Student: What is the starting design, and how does it sit on its target?

The target is a YceD family protein from Nevskia: MNEPVKKTAQRILPLHAKVSSALTREASYAGSLPVSRLERLKQALADLHDTPQTDLQIELQLRRDKTRAPKLEGRVRGELTMTCQRCLKPFQFVLDAAIDLRLVFNEEEENRVLKDAEPYLVEDDQLPFHVIVEEEVLLALPFSARCERDDCTPL

The starting binder is a nanobody, numbered sequentially along its chain: QVQLQESGGGLVQAGGSLRLSCAASGRTRLIKVTGWFRQAPGKEREFVAAVTMSDGTTYYADSVKGRFTISRDNAKNTVFLQMNSLKPEDTAVYYCAGHDSILGITDPSRYSYWGKGTQVTVSS

Backbone model:
């Protein structure tokens, strides 16, 4: 028996999670995150007044790996309107980035982990998901954005 | 998630030189551009120089072109500002800053990471 799809298919990603609680439950989170709330990302995308950005779609999970190391894992998906740095025309950049962070709780631990993992320094037992997602998106952006159109030429 | 620490400031006579260093630690991959800004008392923070971390492209304010050189050592996560032919008007607190984008390099409000600053004083 197929149930009709409910209008709640699009959820808003929670802003925060308590690390200790979420790790115990191995909690999963899914939802959308509007680019309008991400100031650093907006600045990186060049302010195109007439080009609204679509929401990012986020999946996250806290868990421990086989060595009991705490992890934040997941994926960020979306399309971002960017300005091509060669032809200066807008284009859609397809974002599909993995999140794979080793949670650390002090700088000494952070330094030890750096050789083997991507650390995230947890403060006050909190994970601010919107900050974390924004940082992962910023890392996934191309250094110099360029469209893939065949007619891309310098202006 | 990124910490920046400046060093190398001090007192120098006009015409002299100083070399500032900016050491980065933490999630340094977040930094796409490292910049130097300066602030004299009663003035707004102003752009001095910047370098892109991927390819080493450099940018300079007109007031320092030909006198200052920005460079990087990615193996040590360190950016340097060599300041030559210093003038009394160069007296300021110098700040190292990190930016997540190659856009808006001269705008201090766009930089996400800041050091505490180092004083440079150039006497006549």
């Amino acid at each position: 028996m197929n149930e009709p799809v409910k209008k709640t298919a699009q959820r808003i990603l929670p802003l925060h999670a308590k690390v200790s609680s979420a790790l115990t439950r191995e909690a999963s989170y899914a939802g959308s995150l509007p680019v309008s709330r991400l100031e650093r990302l907006k600045q990186a995308l060049a302010d195109l007044h007439d080009t609204p950005q679509t929401d990012l779609q986020i999946e996250l999970q806290l868990r421990r790996d086989k060595t009991r190391a705490p992890k934040l894992e997941g994926r960020v998906r979306g399309e971002l309107t960017m300005t091509c740095q060669r032809c200066l025309k807008p284009f859609q950049f397809v974002l599909d980035a993995a999140i794979d962070l080793r949670l650390v709780f002090n700088e000494e631990e952070e330094n030890r982990v750096l050789k083997d993992a991507e650390p995230y320094l947890v403060e006050d037992d909190q994970l601010p998901f919107h900050v974390i997602v924004e940082e992962e998106v910023l890392l996934a952006l191309p250094f110099s954005a360029r469209c893939e159109r065949d007619d891309c030429t310098p202006l | 998630q990124v910490q920046l620490q400046e060093s190398g400031g001090g007192l120098v006579q006009a015409g002299g030189s100083l070399r500032l260093s900016c050491a980065a630690s933490g999630r340094t991959r977040l930094i796409k551009v490292t910049g130097w800004f300066r602030q004299a008392p009663g003035k707004e923070r102003e752009f001095v120089a910047a370098v892109t971390m991927s390819d080493g492209t450099t940018y300079y304010a007109d007031s320092v072109k030909g006198r200052f050189t920005i460079s990087r050592d990615n193996a040590k996560n360190t950016v340097f500002l060599q300041m030559n032919s210093l003038k009394p008007e160069d007296t300021a607190v110098y700040y190292c800053a990190g930016h997540d984008s190659i856009l808006g390099i001269t705008d201090p409000s766009r930089y996400s990471y800041w050091g505490k600053g180092t004083q440079v004083t150039v006497s006549s």

Tutor: The structures, and every gain, loss or tie, are computed estimates rather than measurements. In the binder's CDR1, Arg27 forms salt bridges with target Glu118, Glu135 and Glu136, Arg29 pairs with Glu118, and Leu30 rests against Glu135 and Leu139. Ser54 in CDR2 and Ile102 in CDR3 meet target Phe143. Also in CDR3, Asp100, Ser112 and Tyr113 engage the target's helical Arg40.

Student: What does the binder mutation Y113A do?

Tutor: It ranks far worse, so the starting design remains the current lead. Alanine cannot make tyrosine's hydrogen bond to target Arg40, but the variant has no reliable placement, leaving the cause uncertain.

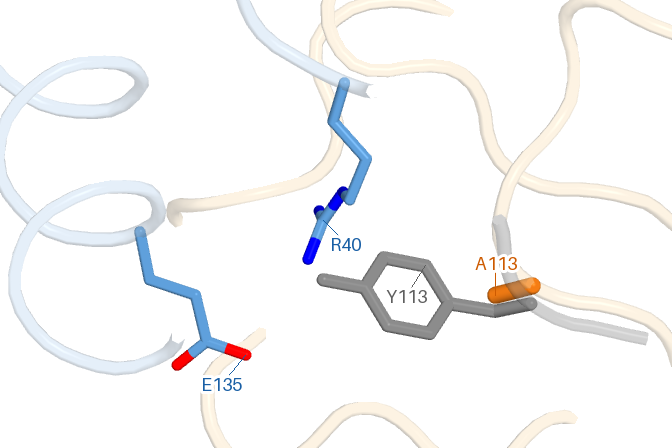
Y113A near Arg40 and Glu135, with the old side chain gray, the new one orange and target residues blue. Only one of the repeated predictions is pictured each time, with dashes for its possible hydrogen bonds; the text follows the consensus of the predictions, so the two can differ.

Student: And R29I with D100P?

Tutor: The pair is predicted to be very damaging, and no dependable binding mode emerges. It removes the salt bridges to target Glu118 and Arg40, while proline constrains the CDR3 backbone. Either mutation could be responsible.

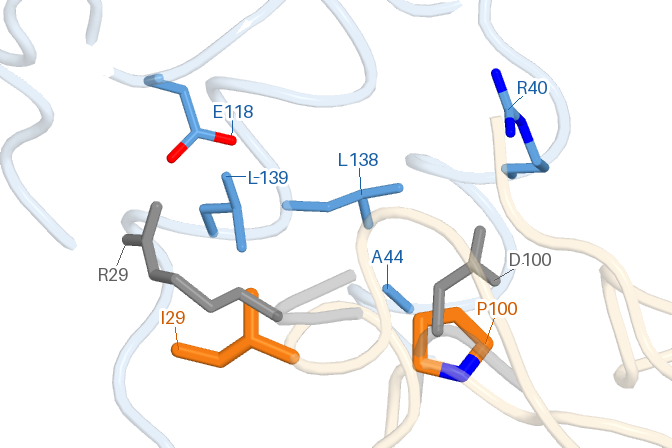
R29I and D100P near target Arg40, Glu118, Leu138 and Leu139.

Student: What about S54I and G104N?

Tutor: This ranks better and becomes the current lead. Ile54 keeps serine's contact with target Phe143, and binder Asp55 now joins it. Asn104, like the glycine, has no lasting target contact. A greasier neighbor may suit the ring, but neither mutation is tested alone.

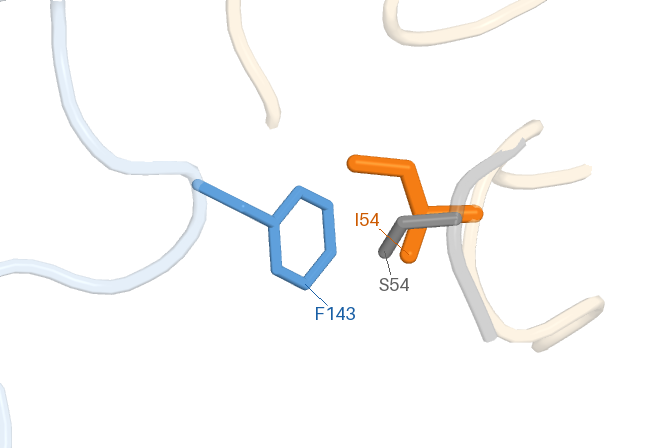
S54I beside target Phe143.

Student: How do I54R and R110Y fare?

Tutor: Far worse. They put a long, charged side chain by target Phe143 and replace the CDR3 arginine lying against target Gln43 with a rigid ring. The complex is too uncertain to show which matters.

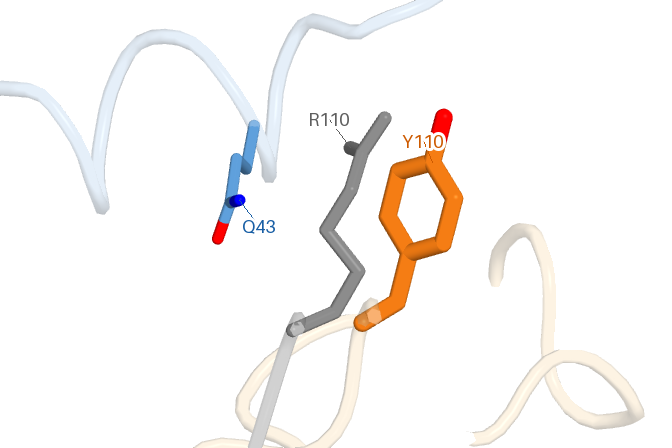
R110Y near target Gln43.

Student: Suppose the trial is R27N with I102N?

Tutor: The ranking falls sharply, with no trustworthy pose. Neutral Asn27 cannot replace arginine's salt bridges to the target glutamates, and Asn102 takes a hydrophobic partner from target Phe143. Both losses plausibly hurt.

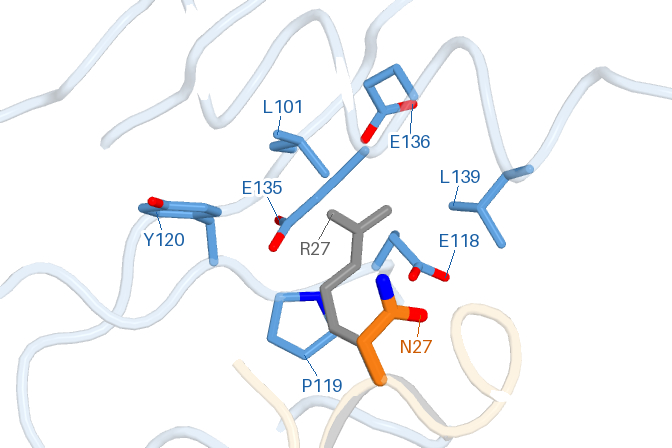
R27N, overlaid on the earlier pose, near target Glu118, Glu135 and Glu136.

Student: What comes of S109R?

Tutor: It is predicted to be tolerated, ranking about level, and the current lead stays. Neither residue holds a steady target contact from this CDR3 position, so the added charge apparently finds no partner.

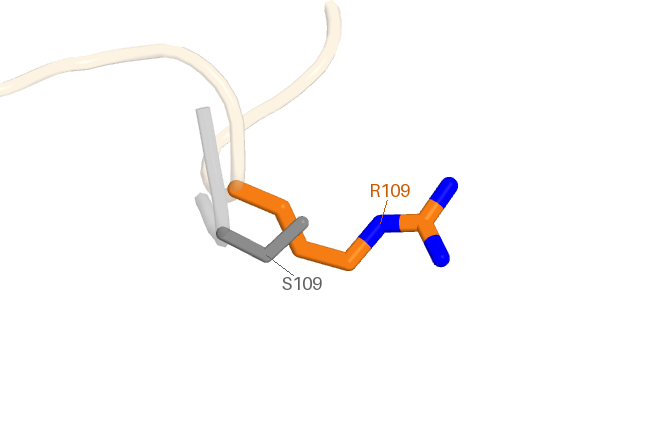
S109R, with no target residue close enough to draw.

Student: And R29K together with I54D?

Tutor: They rank about the same and are not kept. Lys29 preserves the salt bridge to target Glu118 but loses the contact with Leu139, suggesting that charge is the main need there. Asp54 still meets target Phe143, which gains binder Lys32 as a neighbor and loses Asp55.

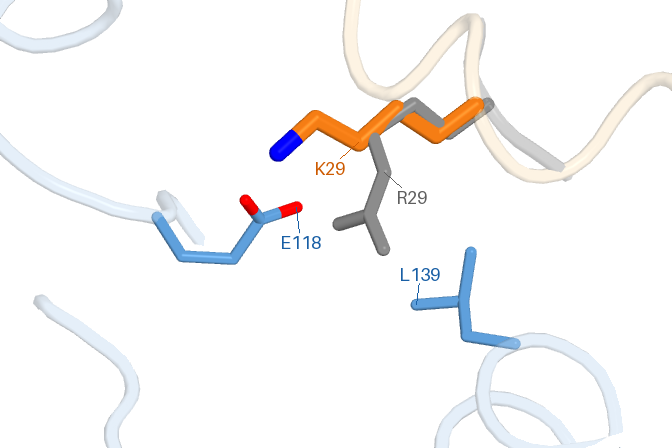
R29K near target Glu118 and Leu139.

Student: How does I54N with R110G compare?

Tutor: It ranks better, giving a new current lead. Asn54 stays against target Phe143, where binder Lys32 again replaces Asp55, and Gly110 only grazes target Gln43. These contacts don't explain the gain, though evidently neither a hydrophobic residue at 54 nor arginine at 110 is required.

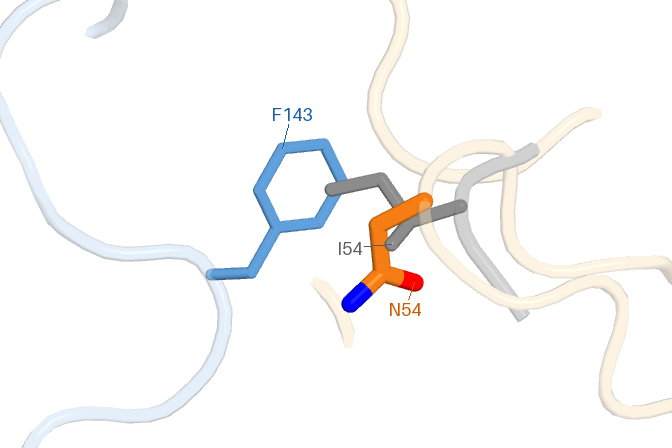
I54N beside target Phe143.

Student: What happens with D100Y?

Tutor: That ranks worse. Tyrosine still touches target Arg40 and Leu138, reaches Ala44 and hydrogen bonds to Gln43. However, the salt bridge to Arg40 disappears, as does binder Ser112's close packing against that arginine. The charge pair seems worth more than the added contacts.

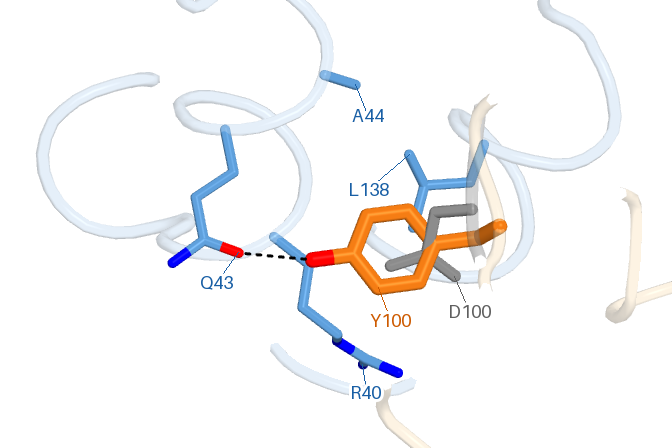
D100Y among target Arg40, Gln43, Ala44 and Leu138.

Student: What about I102V and L103A?

Tutor: Together they are predicted to be damaging. Val102 retains target Phe143 but loses isoleucine's contact with Ser144, and Ala103 gives up leucine's faint touches on target Ala44 and Gln85. The shorter side chains probably fill this surface less well.

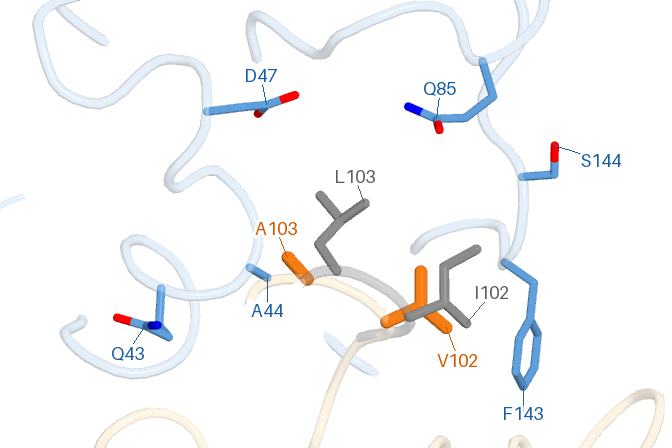
I102V and L103A near target Ala44, Gln85, Phe143 and Ser144.

Student: And Y113S?

Tutor: It is predicted to be advantageous and is carried into the current lead. Ser113 has no steady target contact, and the hydrogen bonds from binder positions 112 and 113 to target Arg40 both vanish, so contacts don't account for the improvement. Tyrosine's bond is dispensable here. Alanine's earlier result may reflect its different chemistry or the different surrounding sequence.

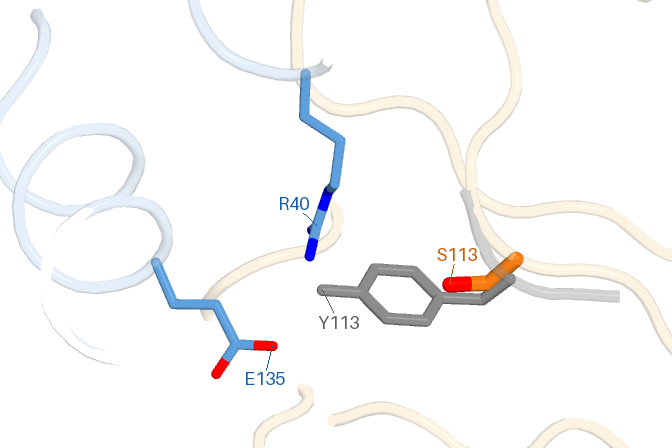
Y113S near target Arg40 and Glu135.

Student: What does S101K do?

Tutor: It ranks far worse, and the binder can no longer be placed with confidence. Ser101 sits against Ala44 on a target helix. Lysine probably crowds that spot and brings positive charge near target Arg40.

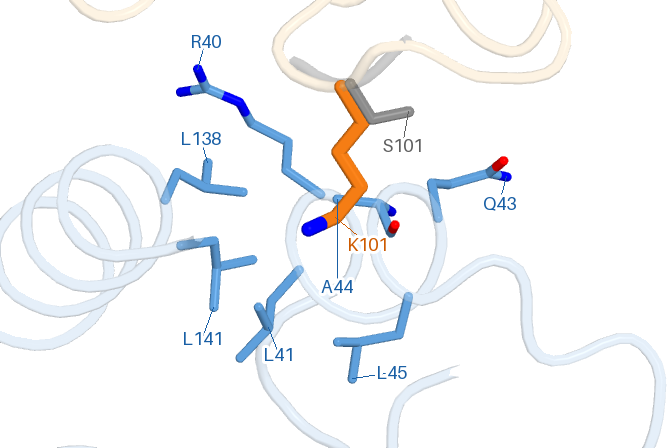
S101K, overlaid on the earlier pose, near target Arg40, Ala44 and Leu138.

Student: How about I102L?

Tutor: The effect is about neutral, so isoleucine stays. Leucine keeps target Phe143 but loses Ser144, while binder Ser112 regains its hydrogen bond to target Arg40. Either side chain seems to give the ring enough hydrophobic surface.

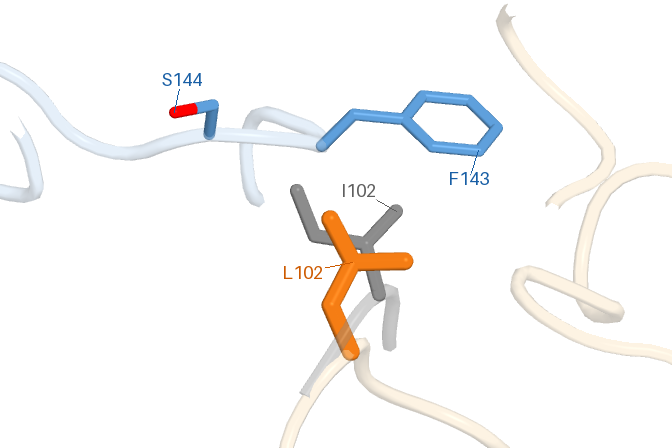
I102L beside target Phe143 and Ser144.

Student: And L30W with N54I?

Tutor: Heavy damage is predicted, with no credible pose. Isoleucine at 54, beside target Phe143, was accommodated earlier, so suspicion falls on tryptophan, which may be too bulky for leucine's place against target Glu135 and Leu139. The trial doesn't isolate it, though.

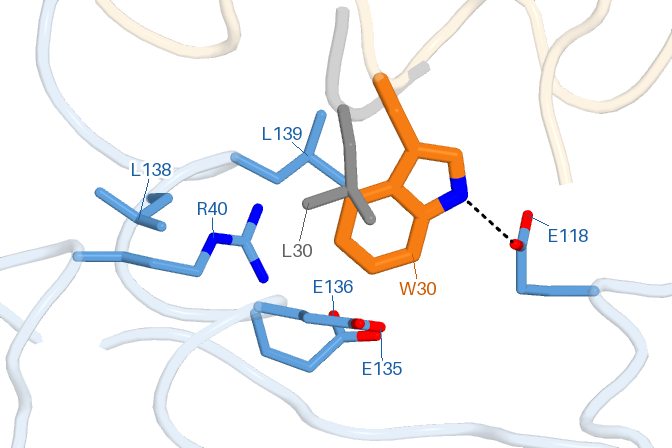
L30W near target Glu135 and Leu139.

Student: What of R27P and S101R?

Tutor: This pair ranks far worse and leaves the binding mode unresolved. Proline removes Arg27's salt bridges to the target glutamates, while arginine, like lysine before it, puts a long positive side chain by target Ala44. Either could suffice.

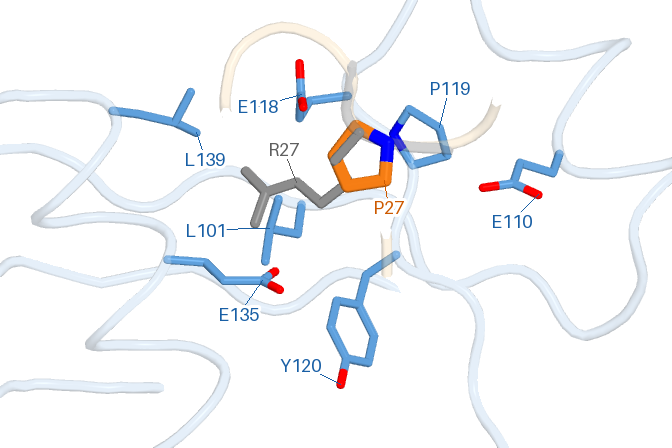
R27P, overlaid on the earlier pose, near target Glu118, Tyr120 and Glu135.

Student: Which design is best overall?

Tutor: The one carrying S54N, G104N, R110G and Y113S. It ranks far better than the start, with moderate confidence in its predicted interface.

Its sequence is: QVQLQESGGGLVQAGGSLRLSCAASGRTRLIKVTGWFRQAPGKEREFVAAVTMNDGTTYYADSVKGRFTISRDNAKNTVFLQMNSLKPEDTAVYYCAGHDSILNITDPSGYSSWGKGTQVTVSS

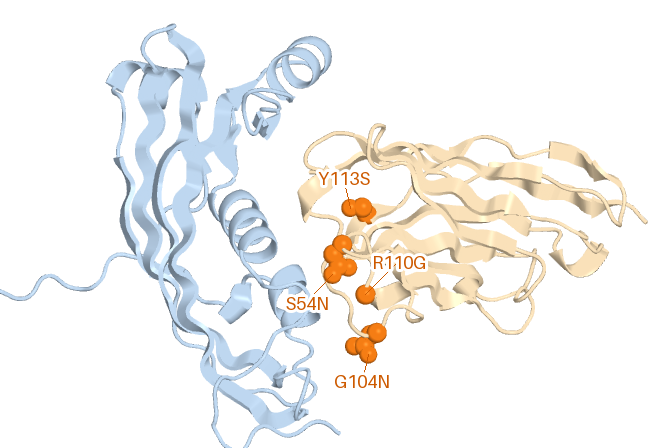
The final complex, with the target pale blue, the binder pale orange and the side chains changed from the start as orange spheres.

Student: So what does this target want from a binder?

Tutor: The predictions favor positive charge facing the target's Glu118, Glu135 and Glu136: arginine at binder position 27, and arginine or lysine at 29. They favor aspartate at 100 opposite target Arg40, a small residue at 101 against Ala44, and isoleucine or leucine at 102 against Phe143. Leucines at 30 and 103 look worth keeping, although the evidence for them, as for 27 and 29, comes from paired mutations. Binder Gln1 and Lys32 also hydrogen bond to the backbone of target Leu121 and Leu138, respectively, but their importance is untested.

Position 54 accepts several small or medium side chains, and the best design has glycine at 110 and serine at 113. The predictions argue against removing the salt bridges, placing long positive residues at 101, shortening 102 and 103 together, using alanine at 113 and, more tentatively, adding bulk at 30.